User: A histidine sits in a loop beside a hydrophobic patch on sheep growth-regulated alpha protein, a chemokine. What does this site want from an antibody Fv?

The target is APVVNELRCQCLQTVQGIHLKNMQSVKVTPPGPHCGQTEVIATLKTGQEVCLNPAAPMVKKIIDKMLNQASSN

The starting design is VH: EVQLVESGAEVKKPGSSVKVSCKASGDSLRNFGISWVRQAPGQGLEWMGGIISLFGLTNYAQKFQGRVTITADESTSTAYMELSSLRSEDTAVYYCARLTDKDDNIFETGLYMDVWGQGTTVTVSS VL: QSALTQPASVSGSLGQSVTISCTGSSSYFGDGNSVSWYQQHPGKAPNLMIYDNKRSSGVSNRFSGSKSGNTASLTISGLQAEDEADYYCSSSSPDFSSVFGGGTKLTVL

Computed backbone of the complex, before any changes:
Amino acid sequence: APVVNELRCQCLQTVQGIHLKNMQSVKVTPPGPHCGQTEVIATLKTGQEVCLNPAAPMVKKIIDKMLNQASSN
Amino acid sequence: EVQLVESGAEVKKPGSSVKVSCKASGDSLRNFGISWVRQAPGQGLEWMGGIISLFGLTNYAQKFQGRVTITADESTSTAYMELSSLRSEDTAVYYCARLTDKDDNIFETGLYMDVWGQGTTVTVSS
Amino acid sequence: QSALTQPASVSGSLGQSVTISCTGSSSYFGDGNSVSWYQQHPGKAPNLMIYDNKRSSGVSNRFSGSKSGNTASLTISGLQAEDEADYYCSSSSPDFSSVFGGGTKLTVL
Repeated sequence: APVVNELRCQCLQTVQGIHLKNMQSVKVTPPGPHCGQTEVIATLKTGQEVCLNPAAPMVKKIIDKMLNQASSN
Repeated sequence: EVQLVESGAEVKKPGSSVKVSCKASGDSLRNFGISWVRQAPGQGLEWMGGIISLFGLTNYAQKFQGRVTITADESTSTAYMELSSLRSEDTAVYYCARLTDKDDNIFETGLYMDVWGQGTTVTVSS
Repeated sequence: QSALTQPASVSGSLGQSVTISCTGSSSYFGDGNSVSWYQQHPGKAPNLMIYDNKRSSGVSNRFSGSKSGNTASLTISGLQAEDEADYYCSSSSPDFSSVFGGGTKLTVL
């Protein structure tokens, strides 16, 4: 079978300078077949999607909550 | 323009719980966080914890971990702080305050408390 | 035993300047921490005056804040009678936790 050699993370960079008031929602995508890293993507009220730094302290809390909530069933 | 209005004064017995409300007007509760700060008579300000409802996140000062629960109801624009197992030293004025970010950097820097409620006096006496 | 140390009281004469210090461990003054100053008149809620080196909306330019090493400072110039109040410094971390200093009572002579 052909080897799929492309890993395709959506987040190549993370943003600076997001106001809380401009955010609509946040989604955490755990590691998977196409990206070996946790990705955290915010949707702004404009509809634009931006990537958040998974190492930032508040973003770590978001990751922990969303992954713990999914696993604690 | 944002205002925070807290619930009325409470008199409680030791061992009971109190739940203080904080109703926000002028902006949606999704656009900012809420912090809870108390002040015992003649004492300084003491941070208890906070909530950022957009993320469903709470954080509590270690001193209050296990006794405090902070929640928010976006449909009524109201945040709540519940403190259980009350003791006489919990007698204080309890403030809510809007947590907001500076300079477009919510995830890299701390937040500050720019709008305050007028405080709720809770008296714990037997 | 506040996490941040402030003098218990300071005083100054009308028209003079005073500086209130706020000192703590490096963990309160690192990158990502935000230091702010709050004014509280008797019987009133606190009011944000300074966040980092910026004045909150509506705050007189007589108030200024600075930070160097593990010390933050609030300077009030041109002292007026209404400046008599309690002043608290606060350090907030990026996880939205906060600590307060013990407070400083400013007396205007």

Advisor: Every structure and binding effect here is computed, not measured. H: and L: mark the binder's heavy and light chains, target residues have no prefix, and numbering is sequential along each chain.

That histidine, H19, hydrogen-bonds to H:D101 and H:D104 in CDR-H3. H:F55 and H:F107 cover the patch around M23 and M58, while CDR-L3 meets the helix carrying P57 and K61. Each variant is built on, and compared with, the incumbent, the best design so far.

User: Does H:N31V + H:L57V + H:D104S make it bind better?

Advisor: No, predicted binding stays about the same. In CDR-H1, H:V31 keeps K21 but loses the hydrogen bond to K45. In CDR-H2, H:V57 still touches K61, I62 and K65. H:S104 gives up backbone bonds to G17 and I18, holding H19 through its own backbone. The start remains the incumbent.

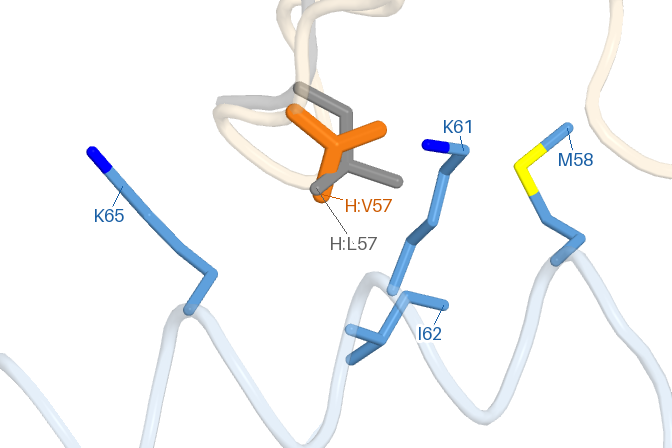
H:L57V, with the old side chain gray, the new one orange, and target M58, K61, I62 and K65 blue. Here and below, any dashes link polar atoms that lie close in one sampled model; only those that persist from model to model count as bonds in the text.

User: Categorise H:N31L + H:G56Y + H:D103L: affinity-enhancing, reducing or neutral?

Advisor: Affinity-reducing, as modelled. H:L31 touches K45 without hydrogen-bonding, while H:Y56 reaches K65 and M66 and H:L103 reaches H19, from positions that had little contact. However, CDR-H3 loses its backbone pairing with G17 and I18, which may outweigh the added packing.

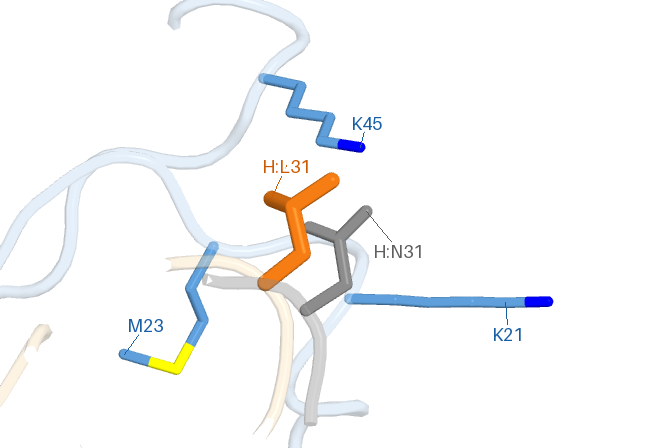
H:N31L with target K21, M23 and K45.

User: How does H:D104S alone alter recognition?

Advisor: Predicted recognition is essentially unchanged. The aspartate's grip on G17, I18 and H19 shrinks to a backbone bond to H19, but H:N105 picks up G17 and I18, perhaps compensating.

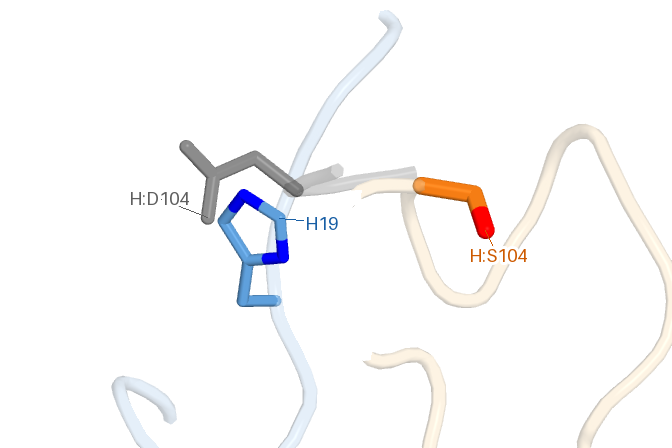
H:D104S with target H19, the old binder laid onto the new pose.

User: Up, down or flat: binding after H:D104Y?

Advisor: Flat, in the prediction. Tyrosine likewise keeps just a backbone bond to H19, and H:N105 moves against I18. The aspartate side chain appears dispensable.

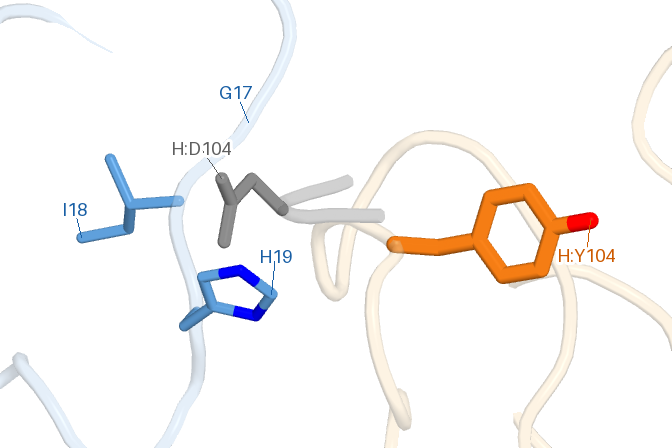
H:D104Y with target G17, I18 and H19.

User: Could H:I52E give a tighter hold?

Advisor: No, a far looser hold is predicted. This CDR-H2 isoleucine rests on L20, and with glutamate no reliable pose emerges. Burying a charge against a leucine is the likely problem.

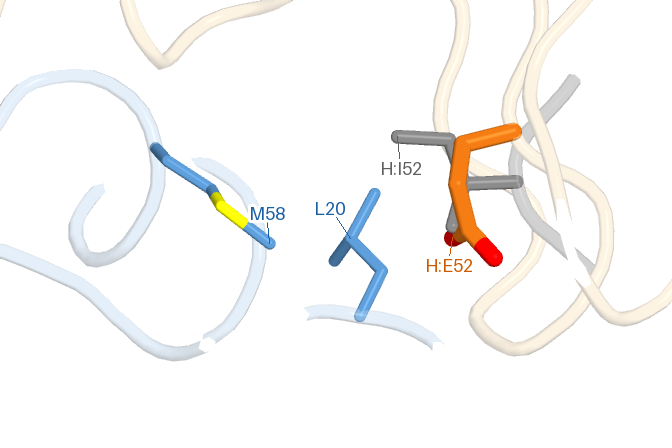
H:I52E with target L20 and M58.

User: Does H:D101S + L:P94I + L:D95E improve binding?

Advisor: No, predicted binding is far worse. H:D101 hydrogen-bonds to H19 and the L20 backbone, whereas serine only grazes H19. The new CDR-L3 residues keep P57 and K61, but CDR-H2 loses packing. The lost polar anchor is a plausible cause, though it isn't isolated.

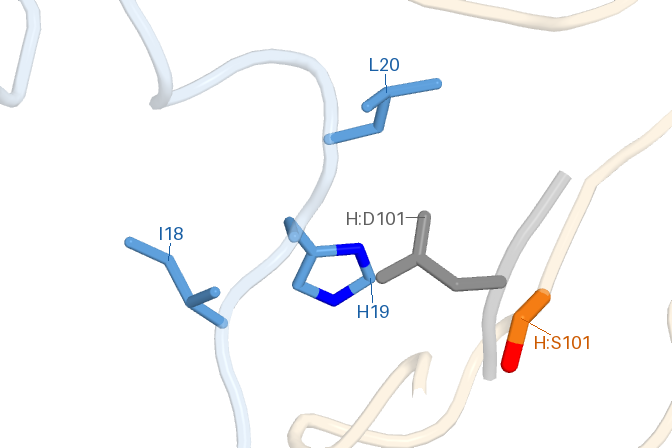
H:D101S with target I18, H19 and L20.

User: How would you categorise H:N31V + H:F107W?

Advisor: Affinity-reducing, by prediction. H:V31 trades the K45 hydrogen bond for a backbone bond with K21. H:W107 retains M23, L52, M58 and V59 and adds G17, I18 and I62, but H:F55 loses M58 and H:L57 loses I62. The larger ring may crowd its neighbours.

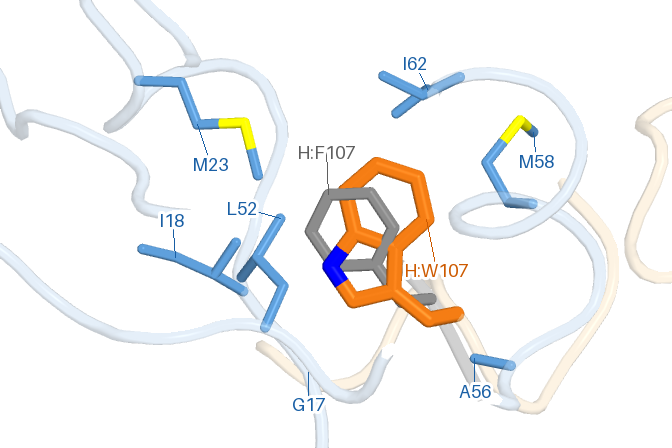
H:F107W with target I18, M23, L52, M58 and I62.

User: What does L:D95I do to recognition?

Advisor: Predicted recognition improves, making this the incumbent. The aspartate lies against K61 without forming a salt bridge; isoleucine keeps K61 and adds P57. A nonpolar side chain probably better suits the proline ring and the lysine's hydrocarbon stem.

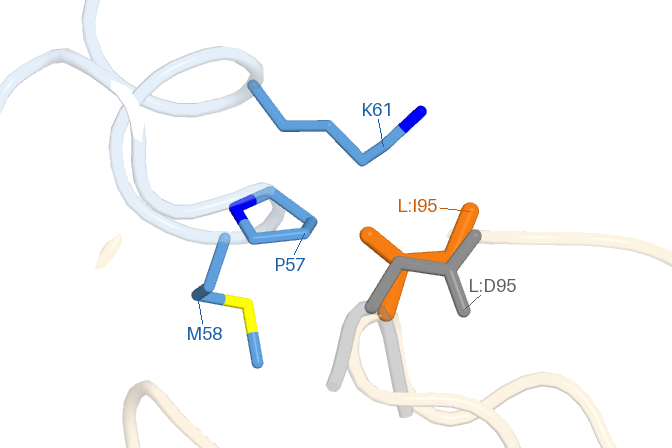
L:D95I with target P57, M58 and K61.

User: Up, down or flat after H:N105G + L:G30S + L:S97T?

Advisor: Slightly up, as computed, and all three changes carry forward. H:N105 sits against G17, whereas glycine only brushes that loop. Neither light-chain position makes lasting target contact before or after, so the contacts don't explain the gain.

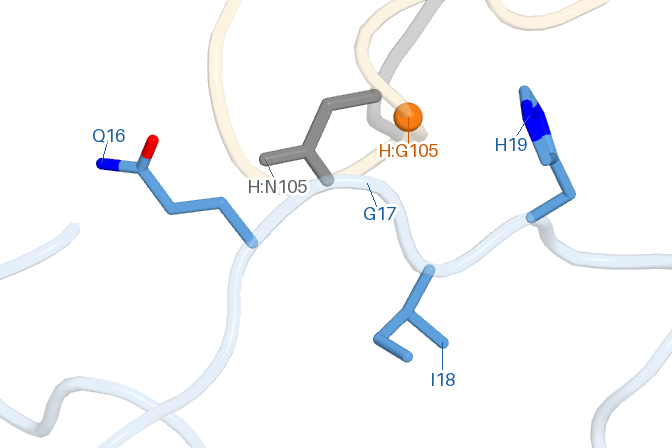
H:N105G with target Q16, G17, I18 and H19.

User: Could H:N31E + H:F32V + H:F107W tighten the hold?

Advisor: No, the modelled hold is looser. H:E31 forms a salt bridge with K45 but leaves K21, and position H:32 still hardly meets L20. H:W107 gains A56 but drops I62, which the incumbent's phenylalanine reaches. Tryptophan is again a suspect, though never changed alone.

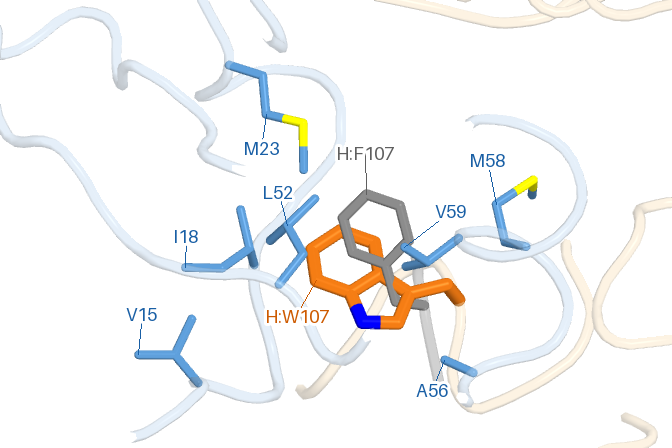
H:F107W with target I18, M23, L52, A56, M58 and V59.

User: Does it bind better with H:G105V + H:F107I?

Advisor: No, it is predicted to bind worse. H:V105 finds no stable contact. H:I107 gains G17 but loses I18, L52 and I62, and H:I106 loses its backbone bond to I18 and its contact with L20. Isoleucine may underfill the space the ring occupies.

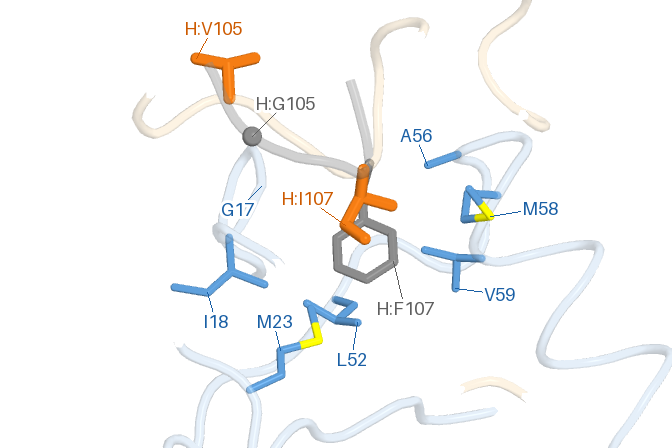
H:F107I + H:G105V with target G17, I18, M23, L52, M58 and V59.

User: Is L:I95W affinity-enhancing, reducing or neutral?

Advisor: Affinity-neutral in the prediction, so isoleucine stays. Tryptophan covers the same P57 and K61, suggesting that this spot accepts extra nonpolar bulk without rewarding it.

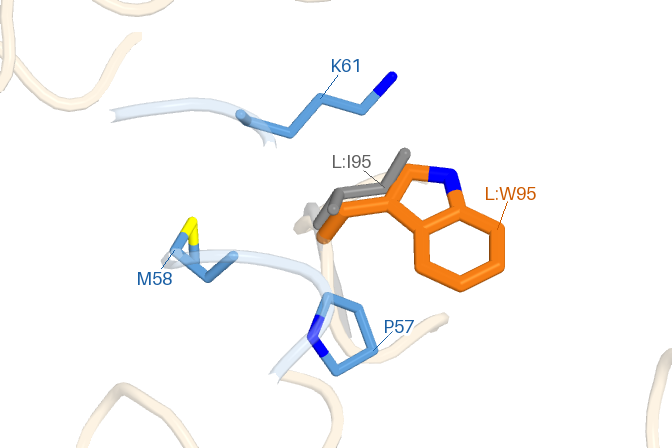
L:I95W with target P57, M58 and K61.

User: How does H:D101T + H:F107Y + L:I95N alter recognition?

Advisor: Predicted recognition worsens sharply, leaving no trustworthy pose. The changes replace the anchor at H19, bring a hydroxyl to the hydrophobic patch and put a polar amide by P57. Any of them could contribute.

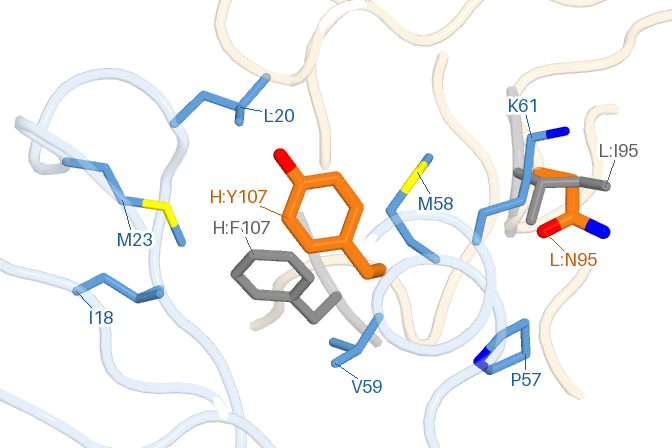
H:F107Y + L:I95N with target I18, M23, P57, M58 and K61.

User: Binding after H:S53H + H:D101Q: up, down or flat?

Advisor: Flat, as modelled, so neither is kept. Position H:53 stays out of steady contact. H:Q101 preserves the bond to the L20 backbone, adds the I18 backbone and holds H19 through its own main chain. Hydrogen bonding may matter more here than charge.

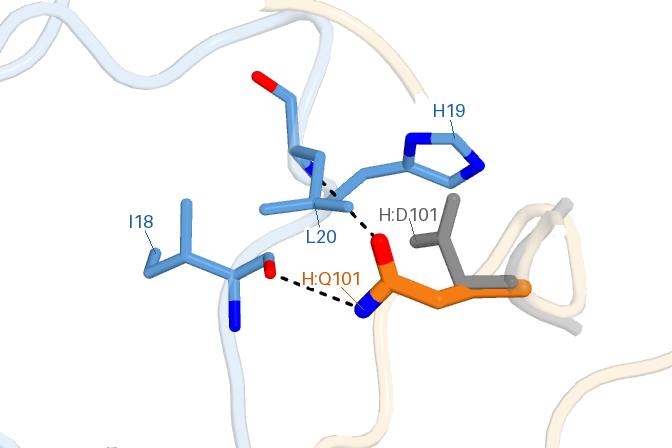
H:D101Q with target I18, H19 and L20.

User: Could H:L57F give a firmer hold?

Advisor: No, the expected hold is much looser. Leucine lies along K61 and K65; phenylalanine leaves K65 for M58, while H:L54 and H:D101 both lose L20. Since valine is tolerated in an earlier combination, the ring's bulk may be shifting the binder.

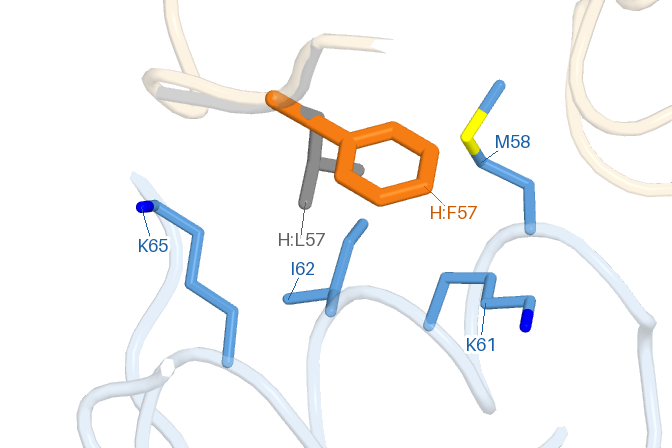
H:L57F with target M58, K61, I62 and K65.

User: Does H:D101S + H:D104V make binding better?

Advisor: No, it is predicted to be far worse. The aspartates bond to G17, H19 and L20, and without them no dependable pose appears. Position H:104 tolerates other replacements, so suspicion falls mainly on H:S101.

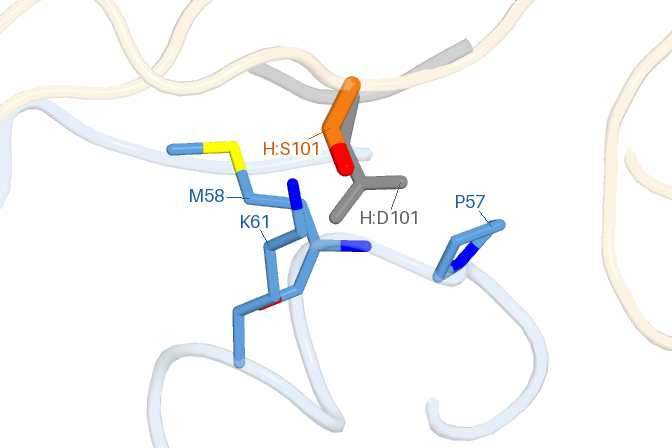
H:D101S with target P57, M58 and K61, the old binder laid onto the new pose.

User: Which category fits H:N31D + H:D101N?

Advisor: Probably affinity-reducing, though the prediction is uncertain. H:D31 keeps K21 and turns the K45 hydrogen bond into a salt bridge, while H:N101 keeps H19 and L20 and adds I18. Meanwhile H:I52 and H:L54 slip off L20, possibly costing more than the polar gains return.

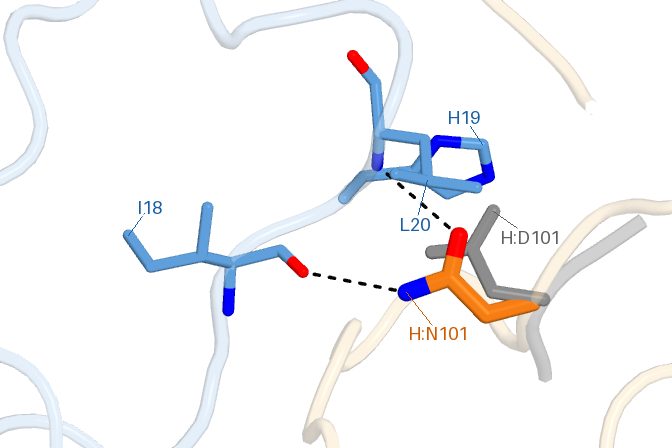
H:D101N with target I18, H19 and L20.

User: How does recognition respond to L:S56A + L:I95D?

Advisor: It worsens greatly in the prediction. Position L:56, in CDR-L2, has no persistent contact either way. L:D95 keeps K61 but loses P57, mirroring the earlier isoleucine gain and making it the likelier cause.

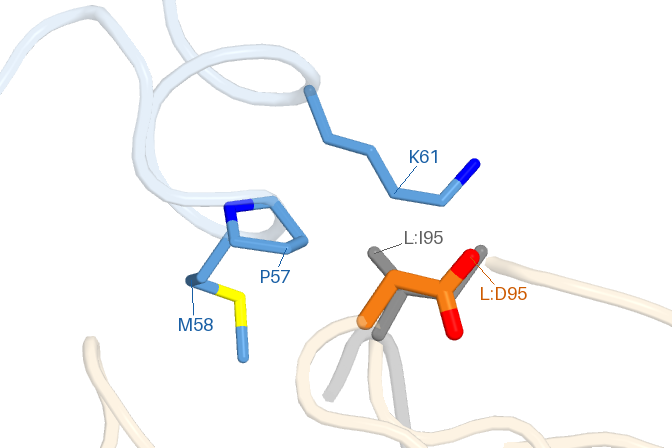
L:I95D with target P57, M58 and K61.

User: Up, down or flat with H:D104Q + L:S34G?

Advisor: Up, as predicted, and this becomes the incumbent. Position H:104 switches its backbone bond from G17 to H19, while L:34, in CDR-L1, has no steady contact before or after. Serine and tyrosine at H:104 make that same bond without benefit, so the contacts leave the gain unexplained, and neither change can take sole credit.

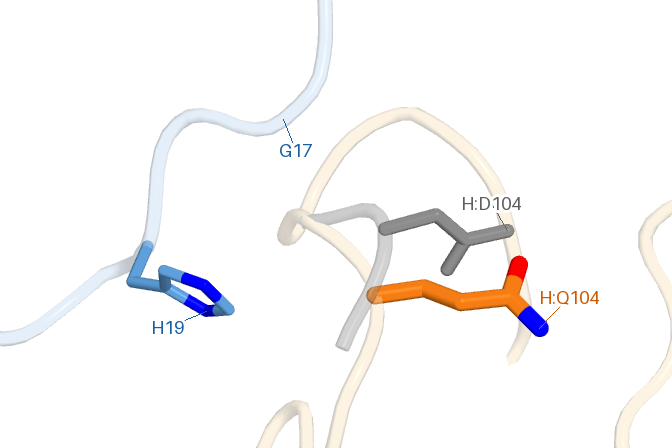
H:D104Q with target G17 and H19.

User: Which design is best overall?

Advisor: The incumbent, carrying H:D104Q + H:N105G + L:G30S + L:S34G + L:D95I + L:S97T. It is predicted to bind far better than the start, with a confidently modelled interface.

Its sequence is VH: EVQLVESGAEVKKPGSSVKVSCKASGDSLRNFGISWVRQAPGQGLEWMGGIISLFGLTNYAQKFQGRVTITADESTSTAYMELSSLRSEDTAVYYCARLTDKDQGIFETGLYMDVWGQGTTVTVSS VL: QSALTQPASVSGSLGQSVTISCTGSSSYFSDGNGVSWYQQHPGKAPNLMIYDNKRSSGVSNRFSGSKSGNTASLTISGLQAEDEADYYCSSSSPIFTSVFGGGTKLTVL

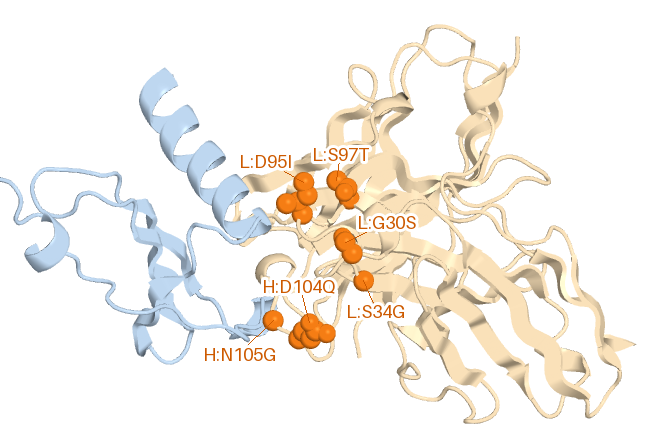
The final complex, with the target pale blue, the binder pale orange and side chains that differ from the start as orange spheres.

User: So what does this target want?

Advisor: The predictions favor a closely fitted hydrophobic centre, with H:I52, H:L54, H:F55, H:I106 and H:F107 covering the patch around L20, M23 and M58. Phenylalanine looks best at H:107, although its alternatives all come with other changes. Along the helix, they favor a modest aliphatic residue at H:57 and a nonpolar one at L:95 that reaches both P57 and K61.

At the loop, they favor a side chain at H:101 that hydrogen-bonds to the L20 backbone beside H19. Aspartate or glutamine serves, asparagine is doubtful, and H:104 is more permissive.

They disfavor glutamate at H:52, phenylalanine at H:57, aspartate at L:95 and, judging from combinations, serine or threonine at H:101. Variants that add a salt bridge to K45 while losing hydrophobic packing elsewhere show no predicted benefit.